# Mutating a minibinder against a Pocilloporidae fibroblast growth factor

Target, fibroblast growth factor from Pocilloporidae: MSELSVSYSRETRLKCRHGFYLKVTESRVEGTRDSEDRYATLTMESVKTAEVMLRGNASGNYIAMNAKGEMYSTNSPTRPECVFKEIFETKYNSYQSTLNPAWYLALTKQGEAKSGPKTKPGQRAVGFIAE

Starting minibinder: MLIFLPLGNQLWARSPEGRFYRAYLPSEKEALEAFEEMAASHDLEKHIKEYGLVPDSFEAAPPEIQKAVKELLAQ

Modelled complex:
Amino acid sequence: MSELSVSYSRETRLKCRHGFYLKVTESRVEGTRDSEDRYATLTMESVKTAEVMLRGNASGNYIAMNAKGEMYSTNSPTRPECVFKEIFETKYNSYQSTLNPAWYLALTKQGEAKSGPKTKPGQRAVGFIAE
Amino acid sequence: MLIFLPLGNQLWARSPEGRFYRAYLPSEKEALEAFEEMAASHDLEKHIKEYGLVPDSFEAAPPEIQKAVKELLAQ
């Protein structure tokens, strides 16, 4: 494994196990089933080993989670609210809040942002495939 | 994939299009400080001008740089 410090960014789309792509508009974070939705194209930016920020390319805004566990869209990213630990599973990745390690980025079965306090590892809501 | 890497007094960058750039700074400390700025802002054109990055080939890069880039691109 490389020991060099590295910074990277790459485009991705994060598809939740419930079938929604994570999307970031100027006003909110939510899900979409539309694979062509321009708000679902994200840039994943590394900030250190296994820790990333997620920016919506169309909105320019970052995904964040506040101290109440609410996911929101912001053009003024702050740490740790905008930094997530990328945890690799066999098939799915999860994105753990660095603000509160019990909380994960998640979408409900209805495609809505799920509150951090309602999340747990292993839920379908917290599992994503990076496409 | 946009990539920035420091090694000793060197800075290496790969553009999203796959072009490679390098700079030599006066010291390892200065290279690390510049890397931190590059990691905080992914504006390659700004960094090219600010740190004197010049085009170079991937094959000219030190083996450690080549390995790290290959590992990232294989993800």
């Amino acid at each position: 494994m490389s020991e060099l410090s590295v910074s990277y960014s790459r485009e991705t789309r994060l598809k939740c196990r419930h079938g929604f792509y994570l999307k970031v508009t100027e006003s909110r974070v939510e899900g979409t089933r539309d694979s062509e939705d321009r708000y679902a194209t994200l840039t994943m930016e590394s900030v250190k080993t296994a820790e990333v920020m997620l920016r919506g390319n169309a909105s320019g805004n970052y995904i964040a989670m506040n101290a109440k566990g609410e996911m929101y869209s912001t053009n003024s990213p702050t740490r740790p609210e905008c930094v997530f630990k990328e945890i690799f599973e066999t098939k799915y990745n999860s994105y753990q809040s660095t603000l509160n390690p019990a909380w994960y980025l998640a979408l409900t079965k209805q495609g809505e942002a799920k509150s951090g306090p309602k999340t747990k590892p292993g839920q379908r809501a917290v599992g994503f495939i990076a496409e | 994939m946009l990539i920035f890497l420091p090694l000793g007094n060197q800075l290496w960058a790969r553009s999203p299009e796959g072009r490679f750039y390098r700079a030599y700074l006066p010291s390892e400390k200065e290279a690390l400080e510049a890397f931190e700025e590059m990691a905080a802002s992914h504006d390659l054109e700004k960094h090219i001008k600010e740190y004197g990055l010049v085009p170079d080939s991937f094959e000219a890069a030190p083996p450690e740089i080549q390995k790290a880039v290959k590992e990232l691109l294989a993800q």

Everything said here about structures and binding outcomes comes from computer prediction rather than measurement.

## The binder's first strand and the loop at position 42

The binder's F4 lies against target S7, and their backbones share a hydrogen bond. What happens with F to H at position 4?

Result: The mutation is computed to be strongly unfavorable, and no reliable binding arrangement emerges. A smaller, more polar ring may support the paired strands less well.

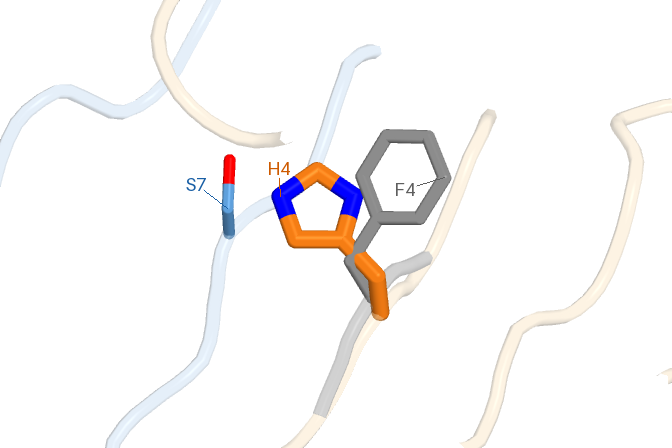
F to H at position 4, overlaid on the earlier pose, with the old side chain gray, the new one orange and target S7 blue. Each close-up shows one of several predicted models, with close polar atoms joined by dashes; only those that persist from model to model count as bonds in the text.

The binder's loop residue H42 hydrogen-bonds to target S7 and S9 and rests against Y8, S9 and E45. How does H to K at position 42 fare?

Result: This variant is computed to be highly unfavorable, with its placement on the target uncertain. A flexible, charged chain probably cannot replace a flat ring here, despite the target's acidic E45 nearby.

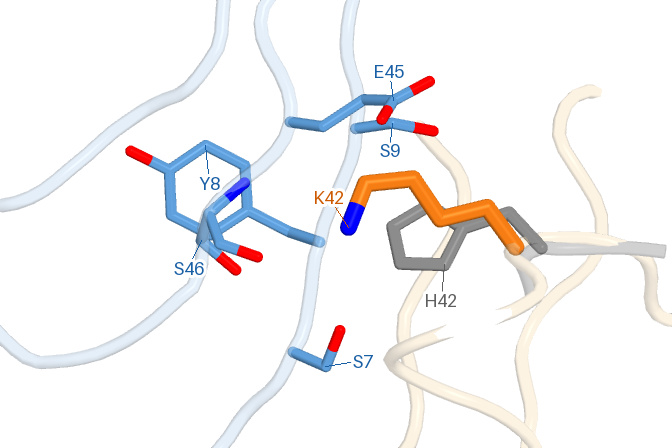
H to K at position 42, overlaid on the earlier pose beside target S7, Y8, S9 and E45.

In the binder's first strand, I3 only grazes target V6, S7 and Y8. What follows from I to Y at position 3?

Result: The effect is computed to be very unfavorable, leaving no dependable model of the complex. The light contacts do not explain this; tyrosine might disturb the binder's own packing.

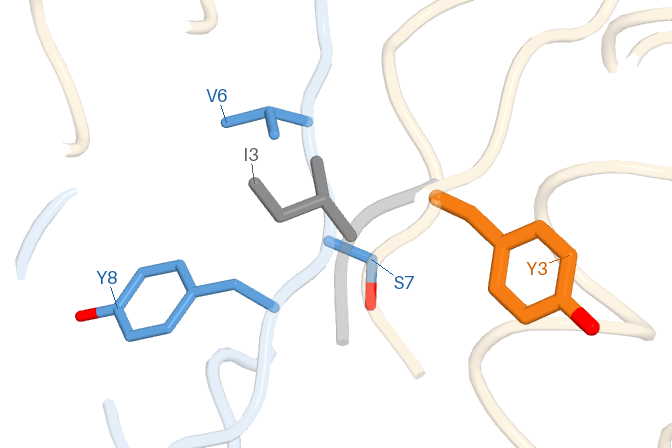
I to Y at position 3, superimposed on the earlier pose near target V6, S7 and Y8.

What about H to F at position 42, replacing the histidine that hydrogen-bonds to target S7 and S9 and touches Y8 and E45?

Result: Phenylalanine is computed to be favorable, and this variant becomes the current lead. F42 lies against target S7, Y8, S9 and E45, while binder L2 gains contact with target S9. The histidine's hydrogen bonds are gone, suggesting that ring packing matters more here.

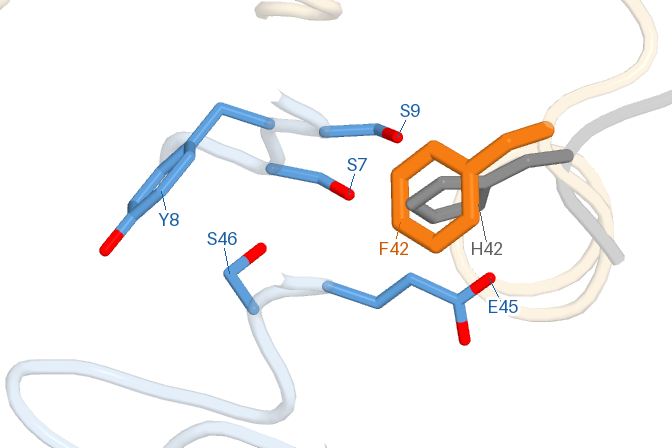
H to F at position 42, with target S7, Y8, S9 and E45.

## Helices, loops and strand around target L4 to R10

In the current lead, L72 of the third helix leans on target Y8. What does L to I at position 72 do?

Result: Though conservative, the swap is computed to be strongly unfavorable, and the binding mode becomes uncertain. Branching next to the backbone may suit this helix less well.

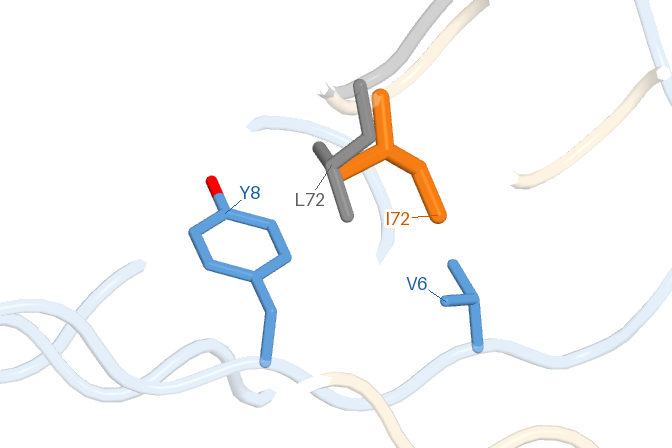
L to I at position 72, with target V6 and Y8.

A39, in the binder's first helix, makes only faint contact with target S7. How does A to N at position 39 turn out?

Result: Asparagine is computed to be highly unfavorable, with no trustworthy fit to the target. There may be little room for a larger, polar group.

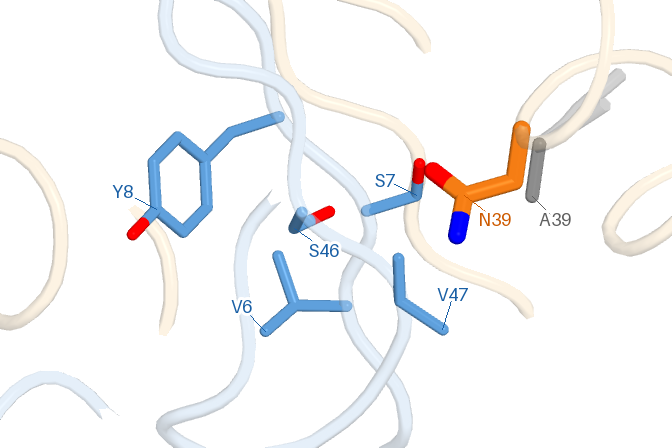
A to N at position 39, overlaid on the earlier pose near target V6, S7, Y8, S46 and V47.

The binder's M1 sits against target Y8 and R10. What comes of M to Q at position 1?

Result: The variant is computed to be very unfavorable and cannot be placed reliably. Methionine plausibly covers the tyrosine ring and the arginine's hydrocarbon stem better than a polar amide does.

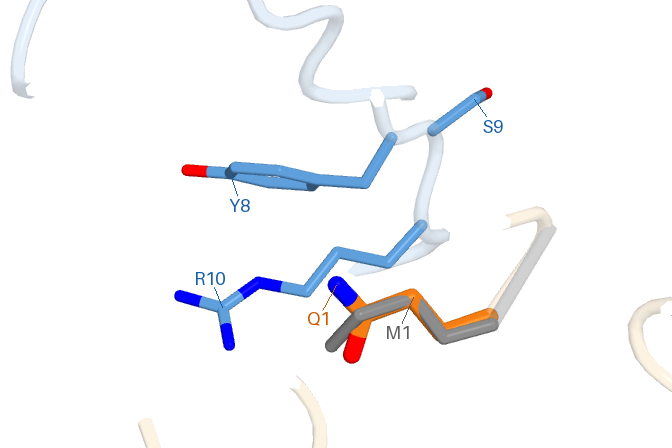
M to Q at position 1, superimposed on the earlier pose beside target Y8, S9 and R10.

The binder's F42 covers target S7, Y8, S9 and E45. What is the effect of F to D at position 42?

Result: Aspartate is computed to be strongly unfavorable, and no convincing complex forms in the model. It removes the ring, and its negative charge may repel target E45.

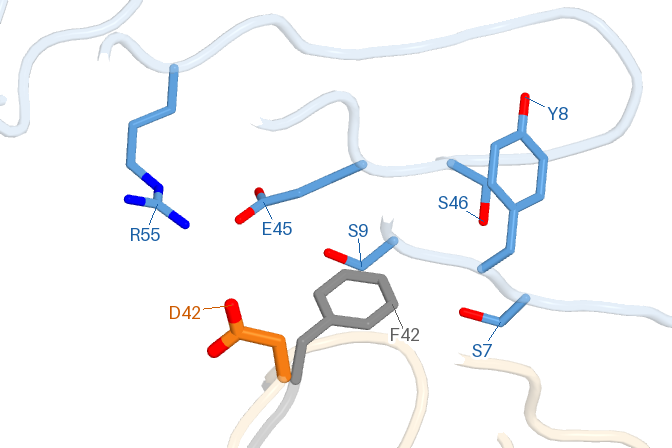
F to D at position 42, overlaid on the earlier pose near target S7, Y8, S9 and E45.

E64, in the current lead's third helix, just brushes target L4. Where does E to M at position 64 leave the design?

Result: The mutation is computed to be highly unfavorable, with the binder's position unresolved. So marginal a contact offers no clear explanation.

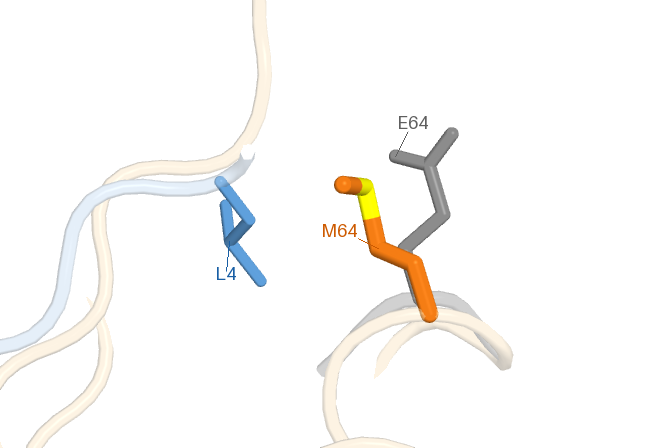
E to M at position 64, superimposed on the earlier pose beside target L4.

The binder's F4 still meets target S7 through both packing and a backbone hydrogen bond. How about F to L at position 4?

Result: Leucine is computed to be very unfavorable, giving no reliable arrangement. Together with the histidine variant, this suggests that neither a ring nor hydrophobicity alone replaces phenylalanine.

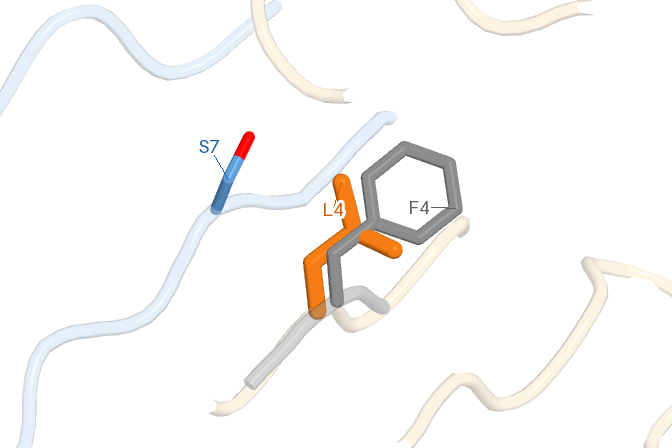
F to L at position 4, overlaid on the earlier pose beside target S7.

From the binder's first helix, F35 presses on target S5, V6 and S7. What does F to H at position 35 bring?

Result: The mutation is computed to be favorable and joins F42 in the current lead. H35 keeps the contacts with target S5 and V6 and hydrogen-bonds to S7, although binder F4 stops packing against that serine. A ring with a polar edge seems well suited to this serine-rich patch.

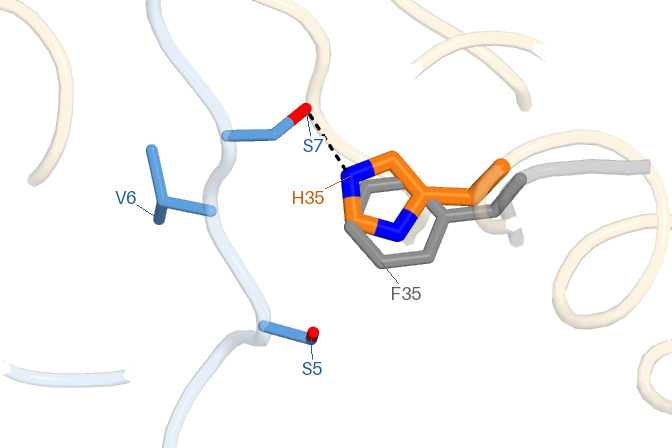
F to H at position 35, with target S5, V6 and S7.

With H35 in place, binder F42 still rests on target S7, Y8, S9 and E45. How does F to K at position 42 compare?

Result: Once again lysine is computed to be strongly unfavorable, without a dependable placement. The variants here point to a preference for rings over charged side chains of either sign.

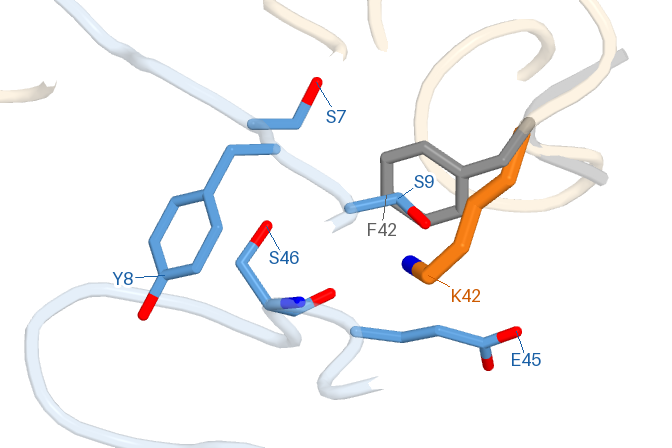
F to K at position 42, superimposed on the earlier pose near target S7, Y8, S9 and E45.

The binder's H35 touches target S5 and V6 and hydrogen-bonds to S7. What happens with H to S at position 35?

Result: This change is computed to be highly unfavorable. S35 retains only a glancing contact with target S7, probably being too short to supply either the packing or the hydrogen bond.

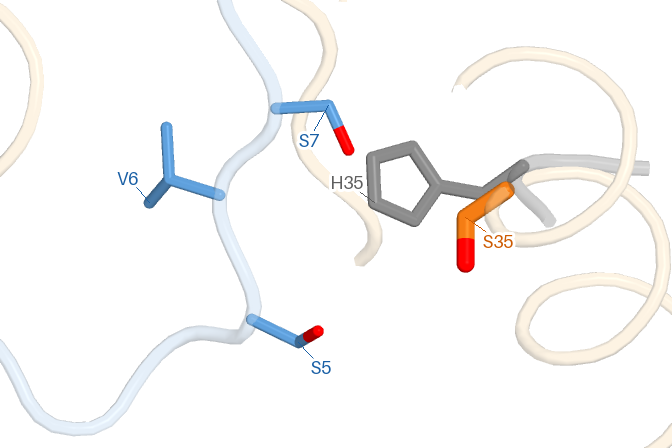
H to S at position 35, with target S5, V6 and S7.

## The first strand and third helix along the target's N-terminal segment

In the current lead, F4 holds target S7 through a backbone hydrogen bond alone. What follows from F to Y at position 4?

Result: Tyrosine is computed to be very unfavorable in this design, and the complex becomes uncertain. The contacts do not reveal why one added hydroxyl costs so much.

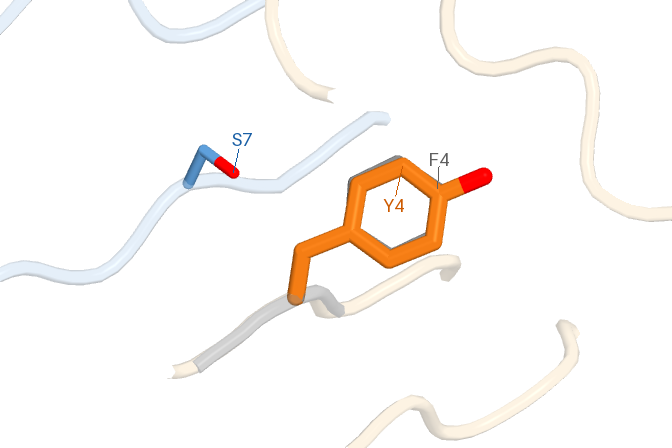
F to Y at position 4, overlaid on the earlier pose beside target S7.

Further along the binder's first strand, P6 rests against target S5. How does P to R at position 6 fare?

Result: Arginine is computed to be favorable and is carried into the current lead. R6 hydrogen-bonds to target S2, S5 and the backbone of E3, and its own backbone pairs with that of S5. Binder E28 and the backbone of binder G8 also gain hydrogen bonds to target S2. Replacing proline frees a backbone NH, which probably extends the strand pairing, while the long side chain can reach polar partners.

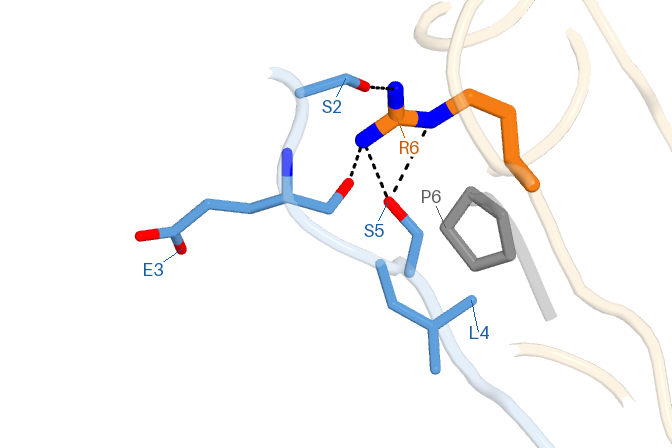
P to R at position 6, with target S2, E3, L4 and S5.

A68, in the binder's third helix, scarcely reaches target L4 and V6. What does A to W at position 68 do?

Result: The variant is computed to be unfavorable. W68 does settle against target L4 and V6, but binder L2 loses its packing with target S9. The bulky ring may shift the fit elsewhere.

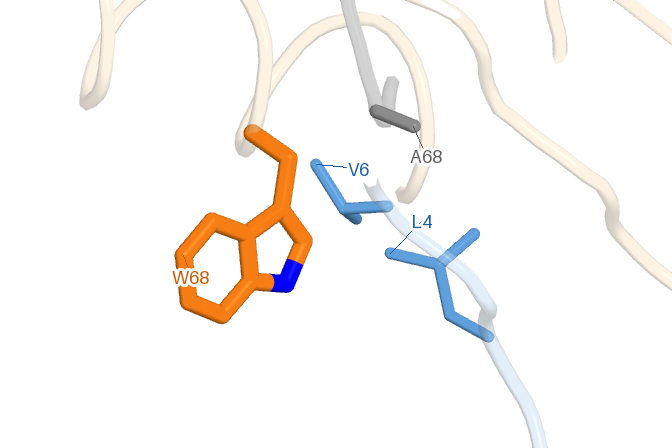
A to W at position 68, with target L4 and V6.

The binder's L72 lies against target Y8. What comes of L to V at position 72?

Result: Valine is computed to be unfavorable. It still touches target Y8, and binder A68 and Q75 gain contacts with target L4 and Y8, respectively. However, binder L2 loses its packing with target S9, and binder R6 and G8 lose their hydrogen bonds to target S2. The shorter, branched residue may reposition the helix at the strand's expense.

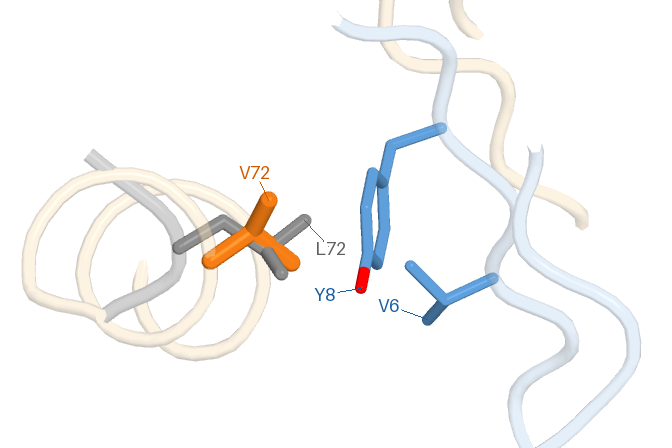
L to V at position 72, with target V6 and Y8.

Binder F4 keeps its backbone hydrogen bond to target S7. With R6 now present, how does F to Y at position 4 turn out?

Result: The mutation is computed to be roughly neutral, so the current lead keeps F4. Y4 preserves the backbone bond, while binder L2 loses its packing with target S9. Only R6 separates this from the earlier tyrosine variant, so its extra hydrogen bonds may make the interface more tolerant.

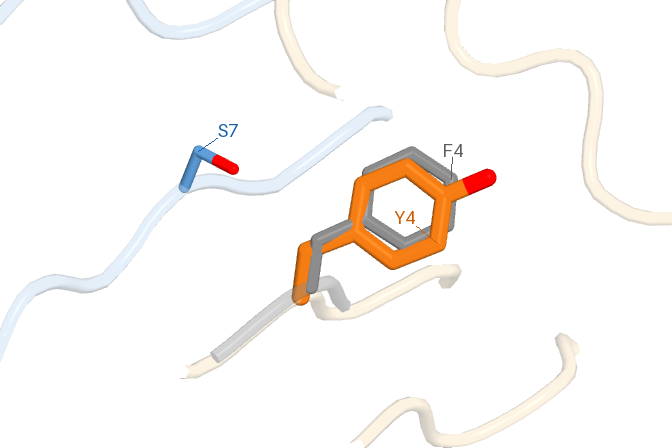
F to Y at position 4, with target S7.

## The whole interface

The best design overall: MLIFLRLGNQLWARSPEGRFYRAYLPSEKEALEAHEEMAASFDLEKHIKEYGLVPDSFEAAPPEIQKAVKELLAQ

It combines P to R at position 6, F to H at position 35 and H to F at position 42. It is computed to be far more favorable than the start, with moderate confidence in the predicted interface.

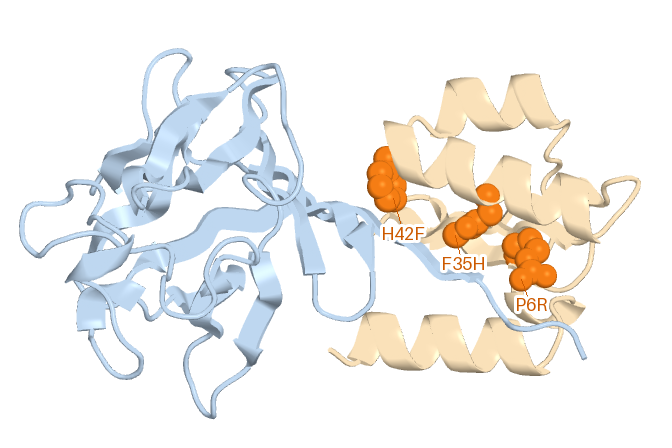
The whole final complex, with the target pale blue, the binder pale orange and the side chains that differ from the start as orange spheres.

The predictions favor a binder strand running along the target's N-terminal segment, with the backbones of binder L2, F4 and R6 paired to target S9, S7 and S5. Position 6 does better with arginine than proline, and position 4 is safest as phenylalanine. Beside the strand, the models prefer a hydrophobic ring at binder position 42 and a hydrogen-bonding ring at 35. Nonpolar binder residues complete the interface, with M1 and L72 on target Y8, L5 on target V6 and L7 on target L4.

The predictions argue against lysine or aspartate at binder position 42, a short side chain at 35, a polar amide at 1, branching next to the backbone at 72, and the larger residues tried at 3, 39 and 68. They also favor keeping binder E64, a reminder that a residue with little target contact is not necessarily free to change.